Biochemist: The target is a DUF982 domain-containing protein from Mesorhizobium, possibly just one domain of it: MMEAVFPSRTYLSSDDLDMLTRIFADHCQAFRIPAGPEQDDVARLIMVLFISGTDDADDIRAALTASRPVH

The starting binder is an antibody Fv: VH: EVQLVESGGGLVQPGGSLRLSCAASGFTSDKRAMHWVRQAPGKGLEWVASINPRRGFTYYADSVKGRFTISADTSKNTAYLQMNSLRAEDTAVYYCARESDNIDLAGALLYWGQGTLVTVSS VL: DIQMTQSPSSLSASVGDRVTITCRASQSVSNYLAWYQQKPGKAPKLLIYSASKLQSGVPSRFSGSRSGTDFTLTISSLQPEDFATYYCQQMTLYYGLIVTFGQGTKVEIK

Computed backbone of the complex, before any changes:
Amino acid sequence: MMEAVFPSRTYLSSDDLDMLTRIFADHCQAFRIPAGPEQDDVARLIMVLFISGTDDADDIRAALTASRPVH
Amino acid sequence: EVQLVESGGGLVQPGGSLRLSCAASGFTSDKRAMHWVRQAPGKGLEWVASINPRRGFTYYADSVKGRFTISADTSKNTAYLQMNSLRAEDTAVYYCARESDNIDLAGALLYWGQGTLVTVSS
Amino acid sequence: DIQMTQSPSSLSASVGDRVTITCRASQSVSNYLAWYQQKPGKAPKLLIYSASKLQSGVPSRFSGSRSGTDFTLTISSLQPEDFATYYCQQMTLYYGLIVTFGQGTKVEIK
């Protein structure tokens, strides 16, 4: 049983940040996503996935691709 | 068979405390966040709190910050909601909810328990 | 802070009608928007995920779409079992994880 106080905010290691940043850059480049609101949406999707328990890089990349509109 | 079962609801006086439990079974992973969502009588759905059980990330609605504490015991696949300093406006059915293990459904709450009623009344 | 403004609050419709329900986000949000159906005394049931994708076992008369911050649930031909309350839900990031529900739309028989 864990008795430690859980943080009220997400805390990321430098390794976590490096992984998430690479996923973001690779996805935006692969799909030619323009800077601005669309890239902001990608960043939010990545963070929601990570903090909700999808923290394997390949799974995050697959979820991002699956969430794109068809066509 | 996937199942979420809430327990611990009841009648309590204002200023009192209750602890709710959400027992999860049948899931293939224990990584997914668990959520508490409440519904006051005749009202809409209101998110209360979330926990990532493995990483320990916790998040709260502004209406409950400082009064409610969410926690998890991964060895029991159970999430808890400790509710302190209860108010009449906390009266609601409390649901626990969880995402699917299928990453295609990320961001959606596929699984819900039956709900447990908390009544805060003098 | 993210608000989901759902409209209308209620509507009356006949079997066979086309029904449209809208949620508008107060600012830019993720594509993680879901639609739920809830009947009295029951937990919500997932209909649509990722704005436009139909959950398994949900009839094809239900569809979802997105235009910017506007999200729409459509029932192409209302059936007797569709009289219920409908909620949109956004999961996004704003100083941490935020899960936000619209206030609901009650669909009643005319």
């Amino acid at each position: 049983m864990m008795e430690a106080v859980f943080p009220s905010r997400t805390y990321l290691s430098s390794d976590d940040l490096d992984m998430l940043t690479r996923i973001f850059a690779d996805h935006c480049q692969a799909f030619r996503i323009p800077a601005g609101p669309e890239q902001d949406d990608v960043a939010r999707l990545i963070m929601v996935l990570f903090i909700s328990g999808t923290d394997d890089a390949d799974d995050i990349r697959a979820a991002l691709t699956a969430s794109r509109p068809v066509h | 068979e996937v199942q979420l079962v809430e327990s611990g609801g009841g009648l309590v006086q204002p200023g009192g405390s209750l602890r709710l439990s959400c027992a999860a079974s049948g899931f293939t992973s224990d990584k997914r966040a668990m959520h508490w969502v409440r519904q006051a009588p005749g009202k809409g759905l209101e998110w209360v709190a979330s926990i990532n059980p493995r990483r320990g990330f916790t998040y709260y609605a502004d209406s409950v910050k400082g009064r409610f504490t969410i926690s998890a015991d991964t060895s029991k696949n159970t999430a808890y909601l400790q509710m302190n300093s209860l108010r009449a406006e906390d009266t609601a059915v409390y649901y626990c909810a969880r995402e699917s293990d299928n990453i295609d459904l990320a961001g959606a709450l596929l699984y819900w328990g039956q709900g447990t009623l908390v009544t805060v009344s003098s | 802070d993210i608000q989901m403004t759902q409209s209308p609050s209620s509507l009356s419709a006949s079997v066979g009608d086309r029904v449209t329900i809208t949620c508008r986000a107060s600012q830019s949000v993720s594509n993680y928007l879901a639609w739920y159906q809830q009947k009295p005394g029951k937990a919500p049931k997932l209909l649509i995920y990722s704005a436009s994708k139909l959950q398994s076992g949900v009839p094809s008369r239900f569809s979802g779409s997105r235009s910017g911050t506007d999200f729409t649930l459509t029932i192409s031909s209302l059936q007797p079992e569709d009289f219920a309350t409908y909620y949109c839900q956004q999961m996004t990031l704003y100083y941490g994880l935020i899960v936000t529900f619209g206030q609901g739309t009650k669909v009643e028989i005319k």

Where do they meet?

Structural biologist: Mainly along a target helix bearing L45, M47, V48, L49, F50 and I51, and the following loop, G53 to D55. All the structures and binding outcomes here are computed predictions, not measurements. The light chain covers much of the hydrophobic stretch, while heavy-chain K31 and R55 form salt bridges with target D55. Numbering is sequential along each chain.

Biochemist: What does light-chain Y32I do?

Structural biologist: This CDR-L1 tyrosine rests against target L45, V48 and L49. With isoleucine, predicted affinity is far lower, and the binder cannot be placed reliably. Hydrophobicity alone seems insufficient, perhaps because a short, branched side chain cannot cover what the ring does.

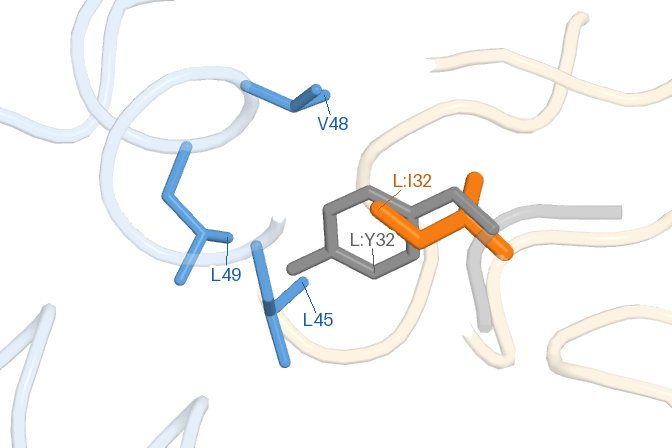
Light-chain Y32I near target L45, V48 and L49, with the old side chain gray, the new one orange and target residues blue. Dashes in these pictures mark polar contacts in a single prediction; the text counts only contacts that most of the models share.

Biochemist: And light-chain Y32G?

Structural biologist: That removes the side chain from the same hydrophobic patch. The modelled interface deteriorates sharply, again leaving no trustworthy pose. Both results suggest that the large ring helps seat the antibody, so the tyrosine stays.

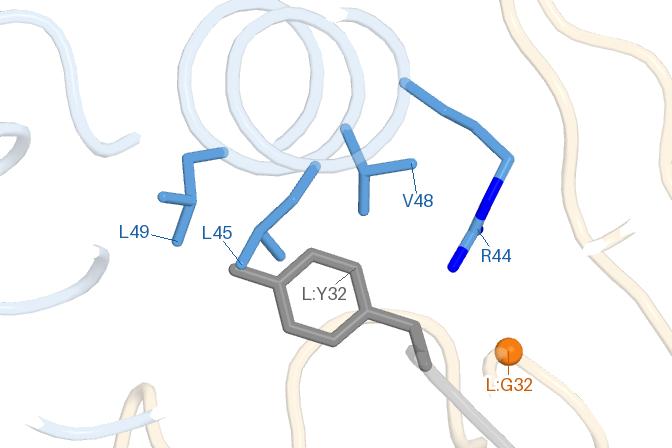
Light-chain Y32G beside target R44, L45, V48 and L49.

Biochemist: What about heavy-chain R32K?

Structural biologist: The arginine, in CDR-H1, hydrogen-bonds to target T54. Predicted affinity is higher with lysine, making this the best design so far. Lysine retains that bond and also lies against target G53, although light-chain S28 loses its hydrogen bond to target R44. A slimmer side chain with the same charge may fit the loop more closely.

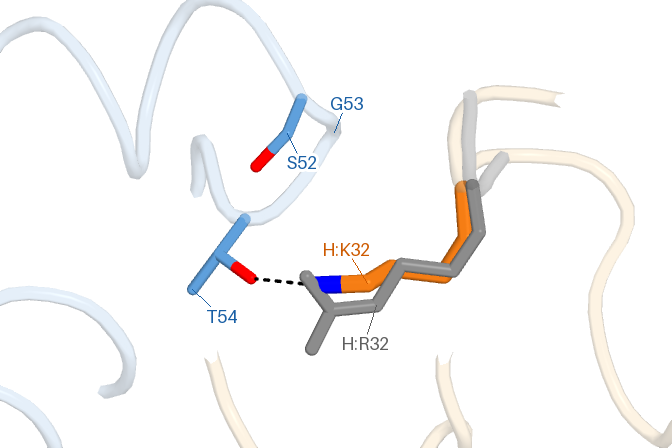
Heavy-chain R32K with target S52, G53 and T54.

Biochemist: On that background, how does light-chain L93Y fare?

Structural biologist: The CDR-L3 leucine contacts target R44 and M47. The modelled interface improves, and the substitution is carried forward. Tyrosine touches target S8, M47 and I51 and hydrogen-bonds to S8 and T10, while light-chain Y94 gains contact with target R44. A hydroxyl-tipped ring probably suits this boundary between a hydrophobic helix and a polar loop.

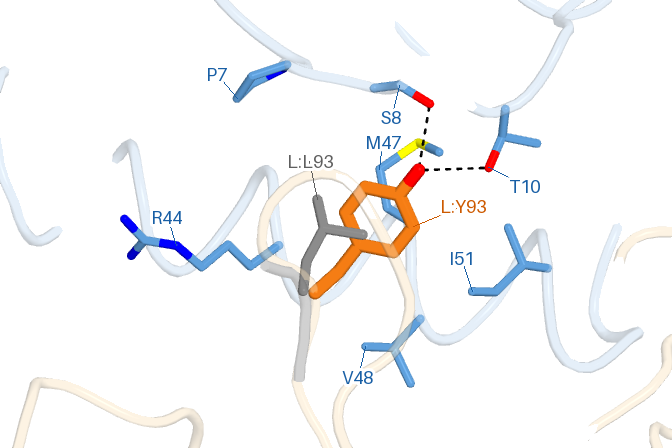
Light-chain L93Y among target S8, T10, R44, M47 and I51.

Biochemist: What happens with heavy-chain G107L?

Structural biologist: This CDR-H3 glycine makes no consistent target contact. Leucine gives higher predicted affinity and joins the best design so far. It settles against target V48 and L49, plausibly burying hydrophobic surface that glycine cannot reach. Other contacts shift too: heavy-chain I103 trades target A62 and A63 for T54, and light-chain Y32 gains a hydrogen bond to the backbone of target A63, while light-chain N31 loses one to target S67.

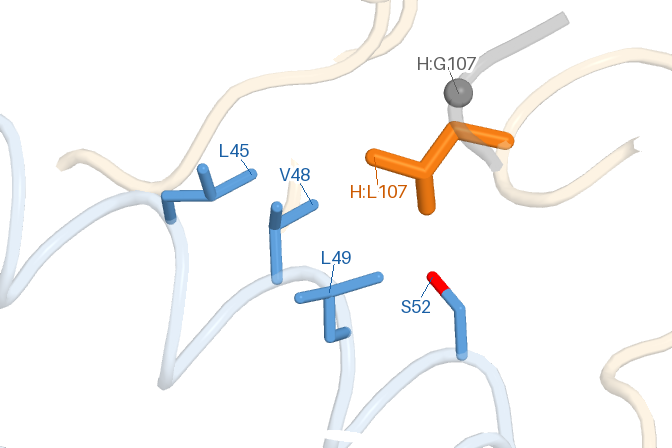
Heavy-chain G107L facing target L45, V48, L49 and S52.

Biochemist: Suppose we return to CDR-L3 with light-chain Y93S.

Structural biologist: In the best design so far, the tyrosine lies against target R44, M47, V48 and I51, and its backbone hydrogen-bonds to R44. Predicted affinity is lower with serine, so tyrosine is retained. Serine only grazes target R44 and V48. Since tyrosine outperforms leucine too, its broad ring and reach probably matter more than simply having a hydroxyl.

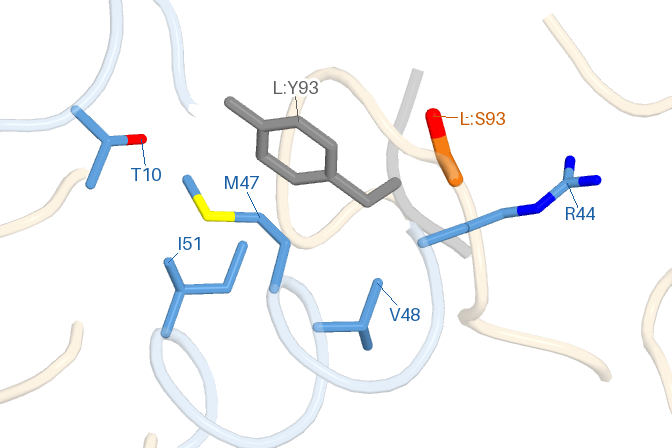
Light-chain Y93S near target R44, M47, V48 and I51.

Biochemist: How about heavy-chain I103V?

Structural biologist: That CDR-H3 isoleucine touches target T54 and D59. Predicted affinity is about the same, and isoleucine stays. The shorter valine keeps only the D59 contact, suggesting that reaching T54 from here adds little.

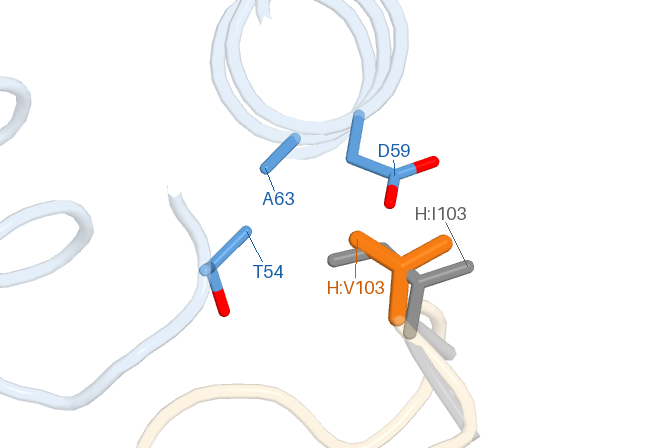
Heavy-chain I103V with target T54, D59 and A63.

Biochemist: What does heavy-chain P53A change?

Structural biologist: The proline sits in CDR-H2 without a persistent target contact. The modelled interface is comparable, so the substitution is not adopted. Alanine makes no lasting contact either. Elsewhere, heavy-chain K31 loses its salt bridge, heavy-chain K65 approaches the like-charged target R9, and light-chain Y95 meets target P7. The loop apparently tolerates losing proline's rigidity.

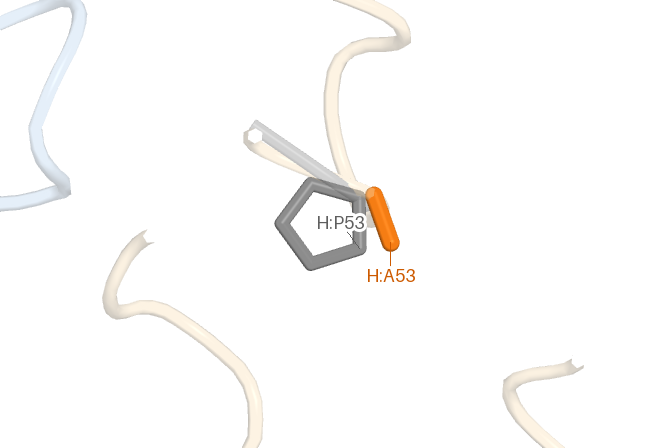
Heavy-chain P53A, with no target residue close enough to be drawn.

Biochemist: And heavy-chain T58I, in the same loop?

Structural biologist: Threonine just brushes target P7. Isoleucine leaves predicted affinity essentially unchanged and is set aside. It finds no stable contact, so its extra hydrophobic surface presumably has nothing to bury itself against.

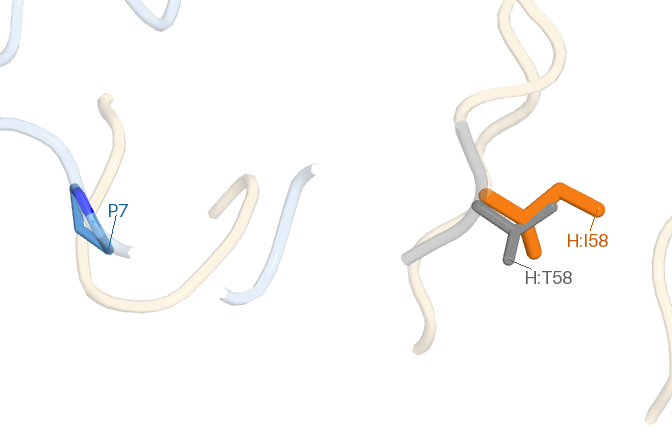
Heavy-chain T58I near target P7.

Biochemist: What if we introduce a charge with heavy-chain I103K?

Structural biologist: The isoleucine's partners are target T54 and the acidic D59. Predicted affinity holds about level, and isoleucine remains. Lysine lies against D59 and forms a salt bridge with it, but loses T54. The attraction may only repay the cost of pulling charged groups away from water. With valine also tolerated, this position seems permissive.

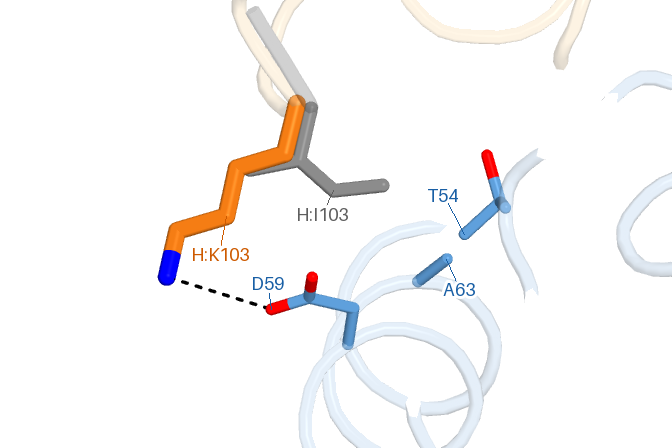
Heavy-chain I103K beside target T54, D59 and A63.

Biochemist: How does heavy-chain T58S compare?

Structural biologist: This trims a methyl group from the threonine that skims target P7. The modelled interface is much the same, so nothing is carried forward. Serine has no regular partner, although light-chain Y93 gains a hydrogen bond to target T10. The glancing P7 contact looks dispensable.

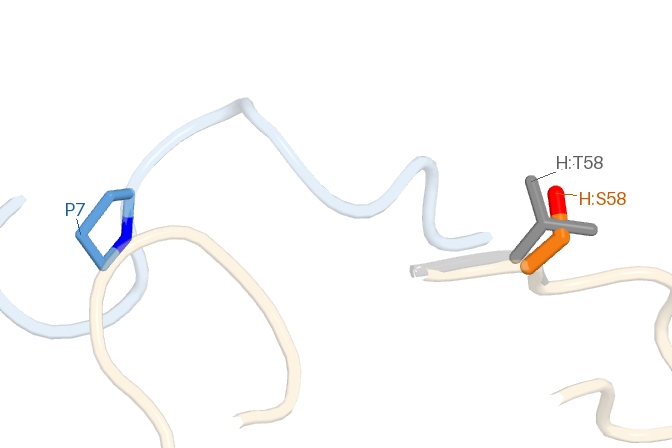
Heavy-chain T58S near target P7.

Biochemist: What comes of heavy-chain A106M?

Structural biologist: This CDR-H3 alanine makes only faint contact with target L49 and T54. There is no appreciable change in predicted affinity, and alanine stays. Methionine reaches target L49, T54 and A63, but heavy-chain I103 loses T54. The longer side chain may partly be taking over surface that is already covered.

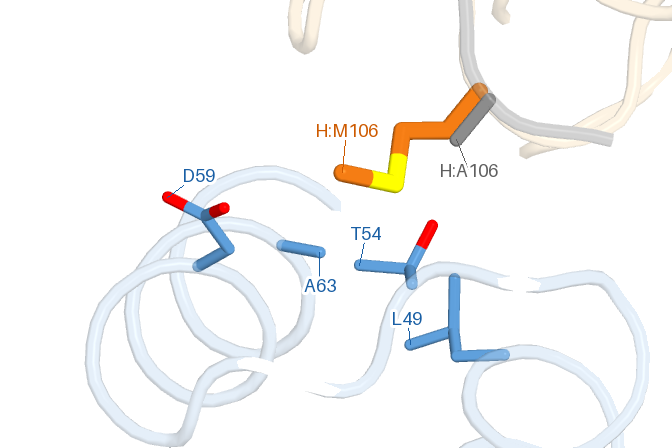
Heavy-chain A106M among target L49, T54, D59 and A63.

Biochemist: And heavy-chain K31S?

Structural biologist: That removes the CDR-H1 lysine that pairs with target D55. Predicted affinity remains similar, and the best design so far keeps lysine. Serine hydrogen-bonds to the backbone of target G53, while heavy-chain R54 picks up a salt bridge with target D55. Nearby positive charges seem able to stand in for one another.

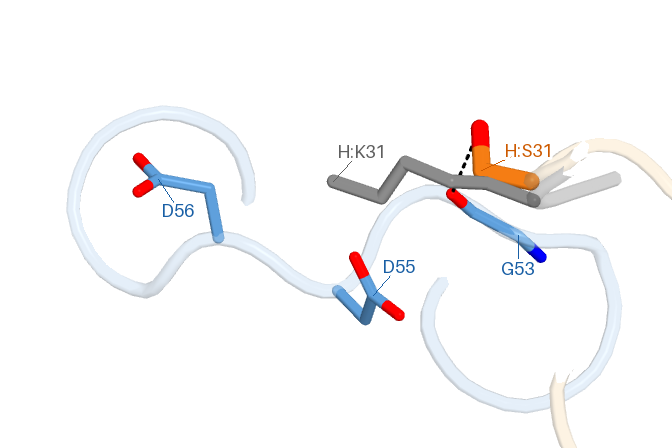
Heavy-chain K31S with target G53, D55 and D56.

Biochemist: What does the hydroxyl in heavy-chain F57Y do?

Structural biologist: The CDR-H2 phenylalanine nestles against target T10, Y11, F50 and I51. The modelled interface neither improves nor deteriorates noticeably, so phenylalanine stays. Tyrosine keeps the contacts with T10, F50 and I51 and hydrogen-bonds to the backbone of Y11. The shared ring probably does the work, with the new bond replacing one to water.

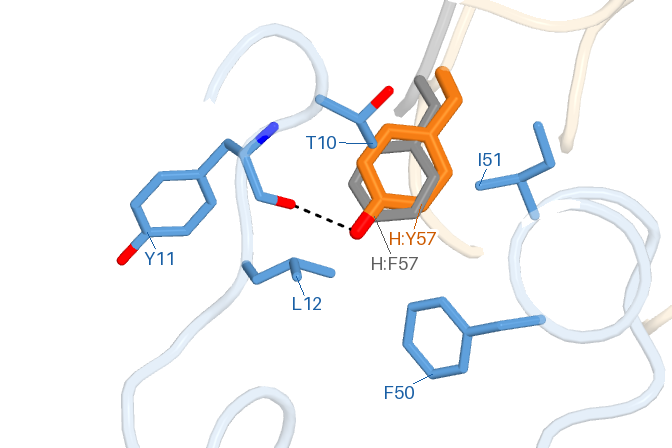
Heavy-chain F57Y among target T10, Y11, F50 and I51.

Biochemist: What about heavy-chain K32G?

Structural biologist: In the best design so far, this lysine lies against target G53. The modelled interface deteriorates with glycine, which is dropped. Glycine scarcely reaches target S52, and heavy-chain K31 loses its salt bridge to target D55. Heavy-chain R54 takes up that bridge and heavy-chain E99 hydrogen-bonds to target S52, apparently without making up the loss. The lysine may both cover the target loop and help position CDR-H1.

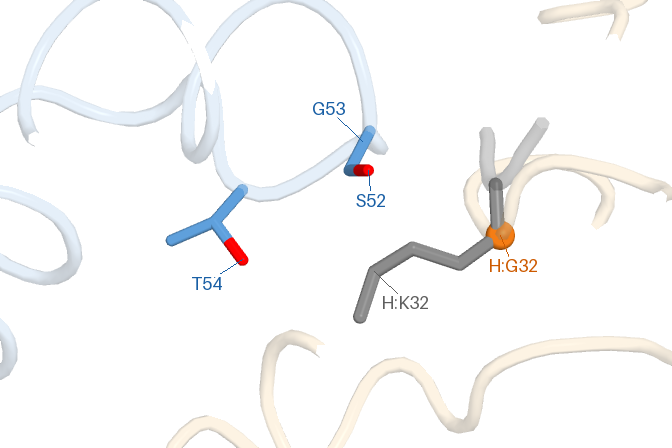
Heavy-chain K32G beside target S52, G53 and T54.

Biochemist: And heavy-chain K32N?

Structural biologist: This puts a shorter, neutral amide in place of the lysine that meets target G53. Predicted affinity is much lower, and no dependable pose emerges, so lysine stays. As both lysine and arginine support a modelled complex, length and positive charge probably help here. The contacts do not explain why asparagine fares worse than glycine.

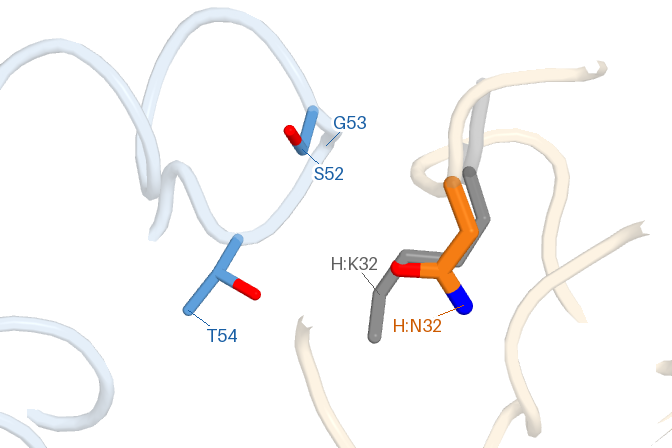
Heavy-chain K32N, laid onto the earlier design's pose, with target S52, G53 and T54.

Biochemist: How does heavy-chain T58F fare?

Structural biologist: The threonine has only its marginal contact with target P7. Predicted affinity hardly moves, and threonine is retained. Phenylalanine leans on target S8 and R9, with a backbone-to-backbone hydrogen bond to R9. Isoleucine, serine and phenylalanine all perform like threonine, suggesting that this edge of the interface contributes little.

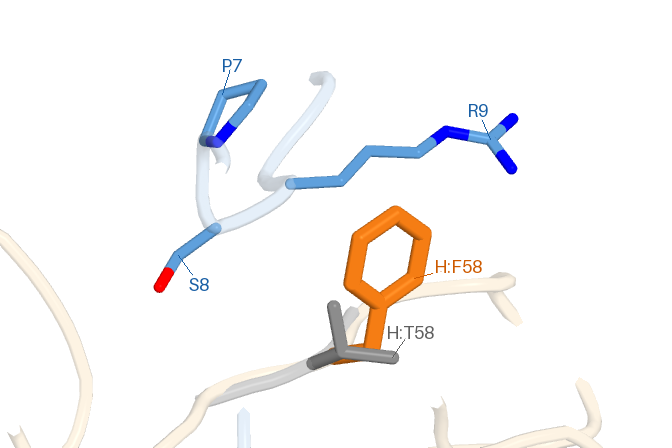
Heavy-chain T58F near target P7, S8 and R9.

Biochemist: Which design is best overall?

Structural biologist: The one combining heavy-chain R32K, light-chain L93Y and heavy-chain G107L. Its predicted affinity is far higher than the starting design's, and its interface is modelled with confidence.

Its sequence is: VH: EVQLVESGGGLVQPGGSLRLSCAASGFTSDKKAMHWVRQAPGKGLEWVASINPRRGFTYYADSVKGRFTISADTSKNTAYLQMNSLRAEDTAVYYCARESDNIDLALALLYWGQGTLVTVSS VL: DIQMTQSPSSLSASVGDRVTITCRASQSVSNYLAWYQQKPGKAPKLLIYSASKLQSGVPSRFSGSRSGTDFTLTISSLQPEDFATYYCQQMTYYYGLIVTFGQGTKVEIK

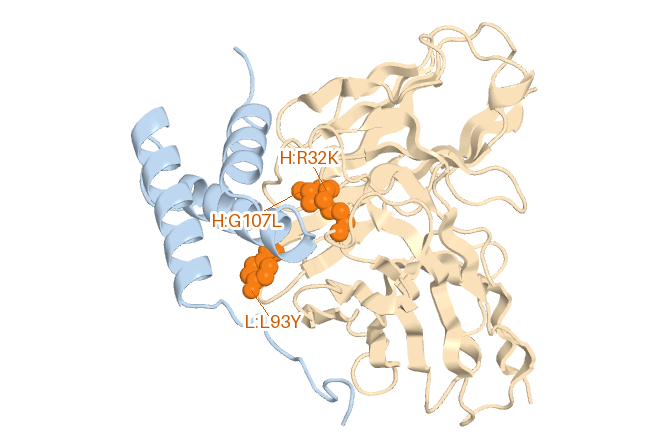
The whole final complex, with the target pale blue, the binder pale orange and the side chains that differ from the start as orange spheres.

Biochemist: So what does this target want from a binder?

Structural biologist: The predictions favor broad coverage of its hydrophobic helix: tyrosine at light-chain 32 over target L45, leucine at heavy-chain 107 against target V48 and L49, and tyrosine at light-chain 93 across target M47 and I51. At heavy-chain 57, either phenylalanine or tyrosine suits target F50 and I51. Beside the target loop at G53, they favor a long, positive side chain at heavy-chain 32, with lysine ahead of arginine.

Heavy-chain A33 and N52 hydrogen-bond to the target backbone, heavy-chain Y59 bonds to target T10, and heavy-chain R55 pairs with target D16 and D55, though no variant tests their importance. Heavy-chain positions 31, 53, 58, 103 and 106 tolerate the substitutions tried, and extra contacts there bring no clear predicted gain. What the predictions argue against is shrinking either of those light-chain tyrosines, or putting a short, neutral residue at heavy-chain 32.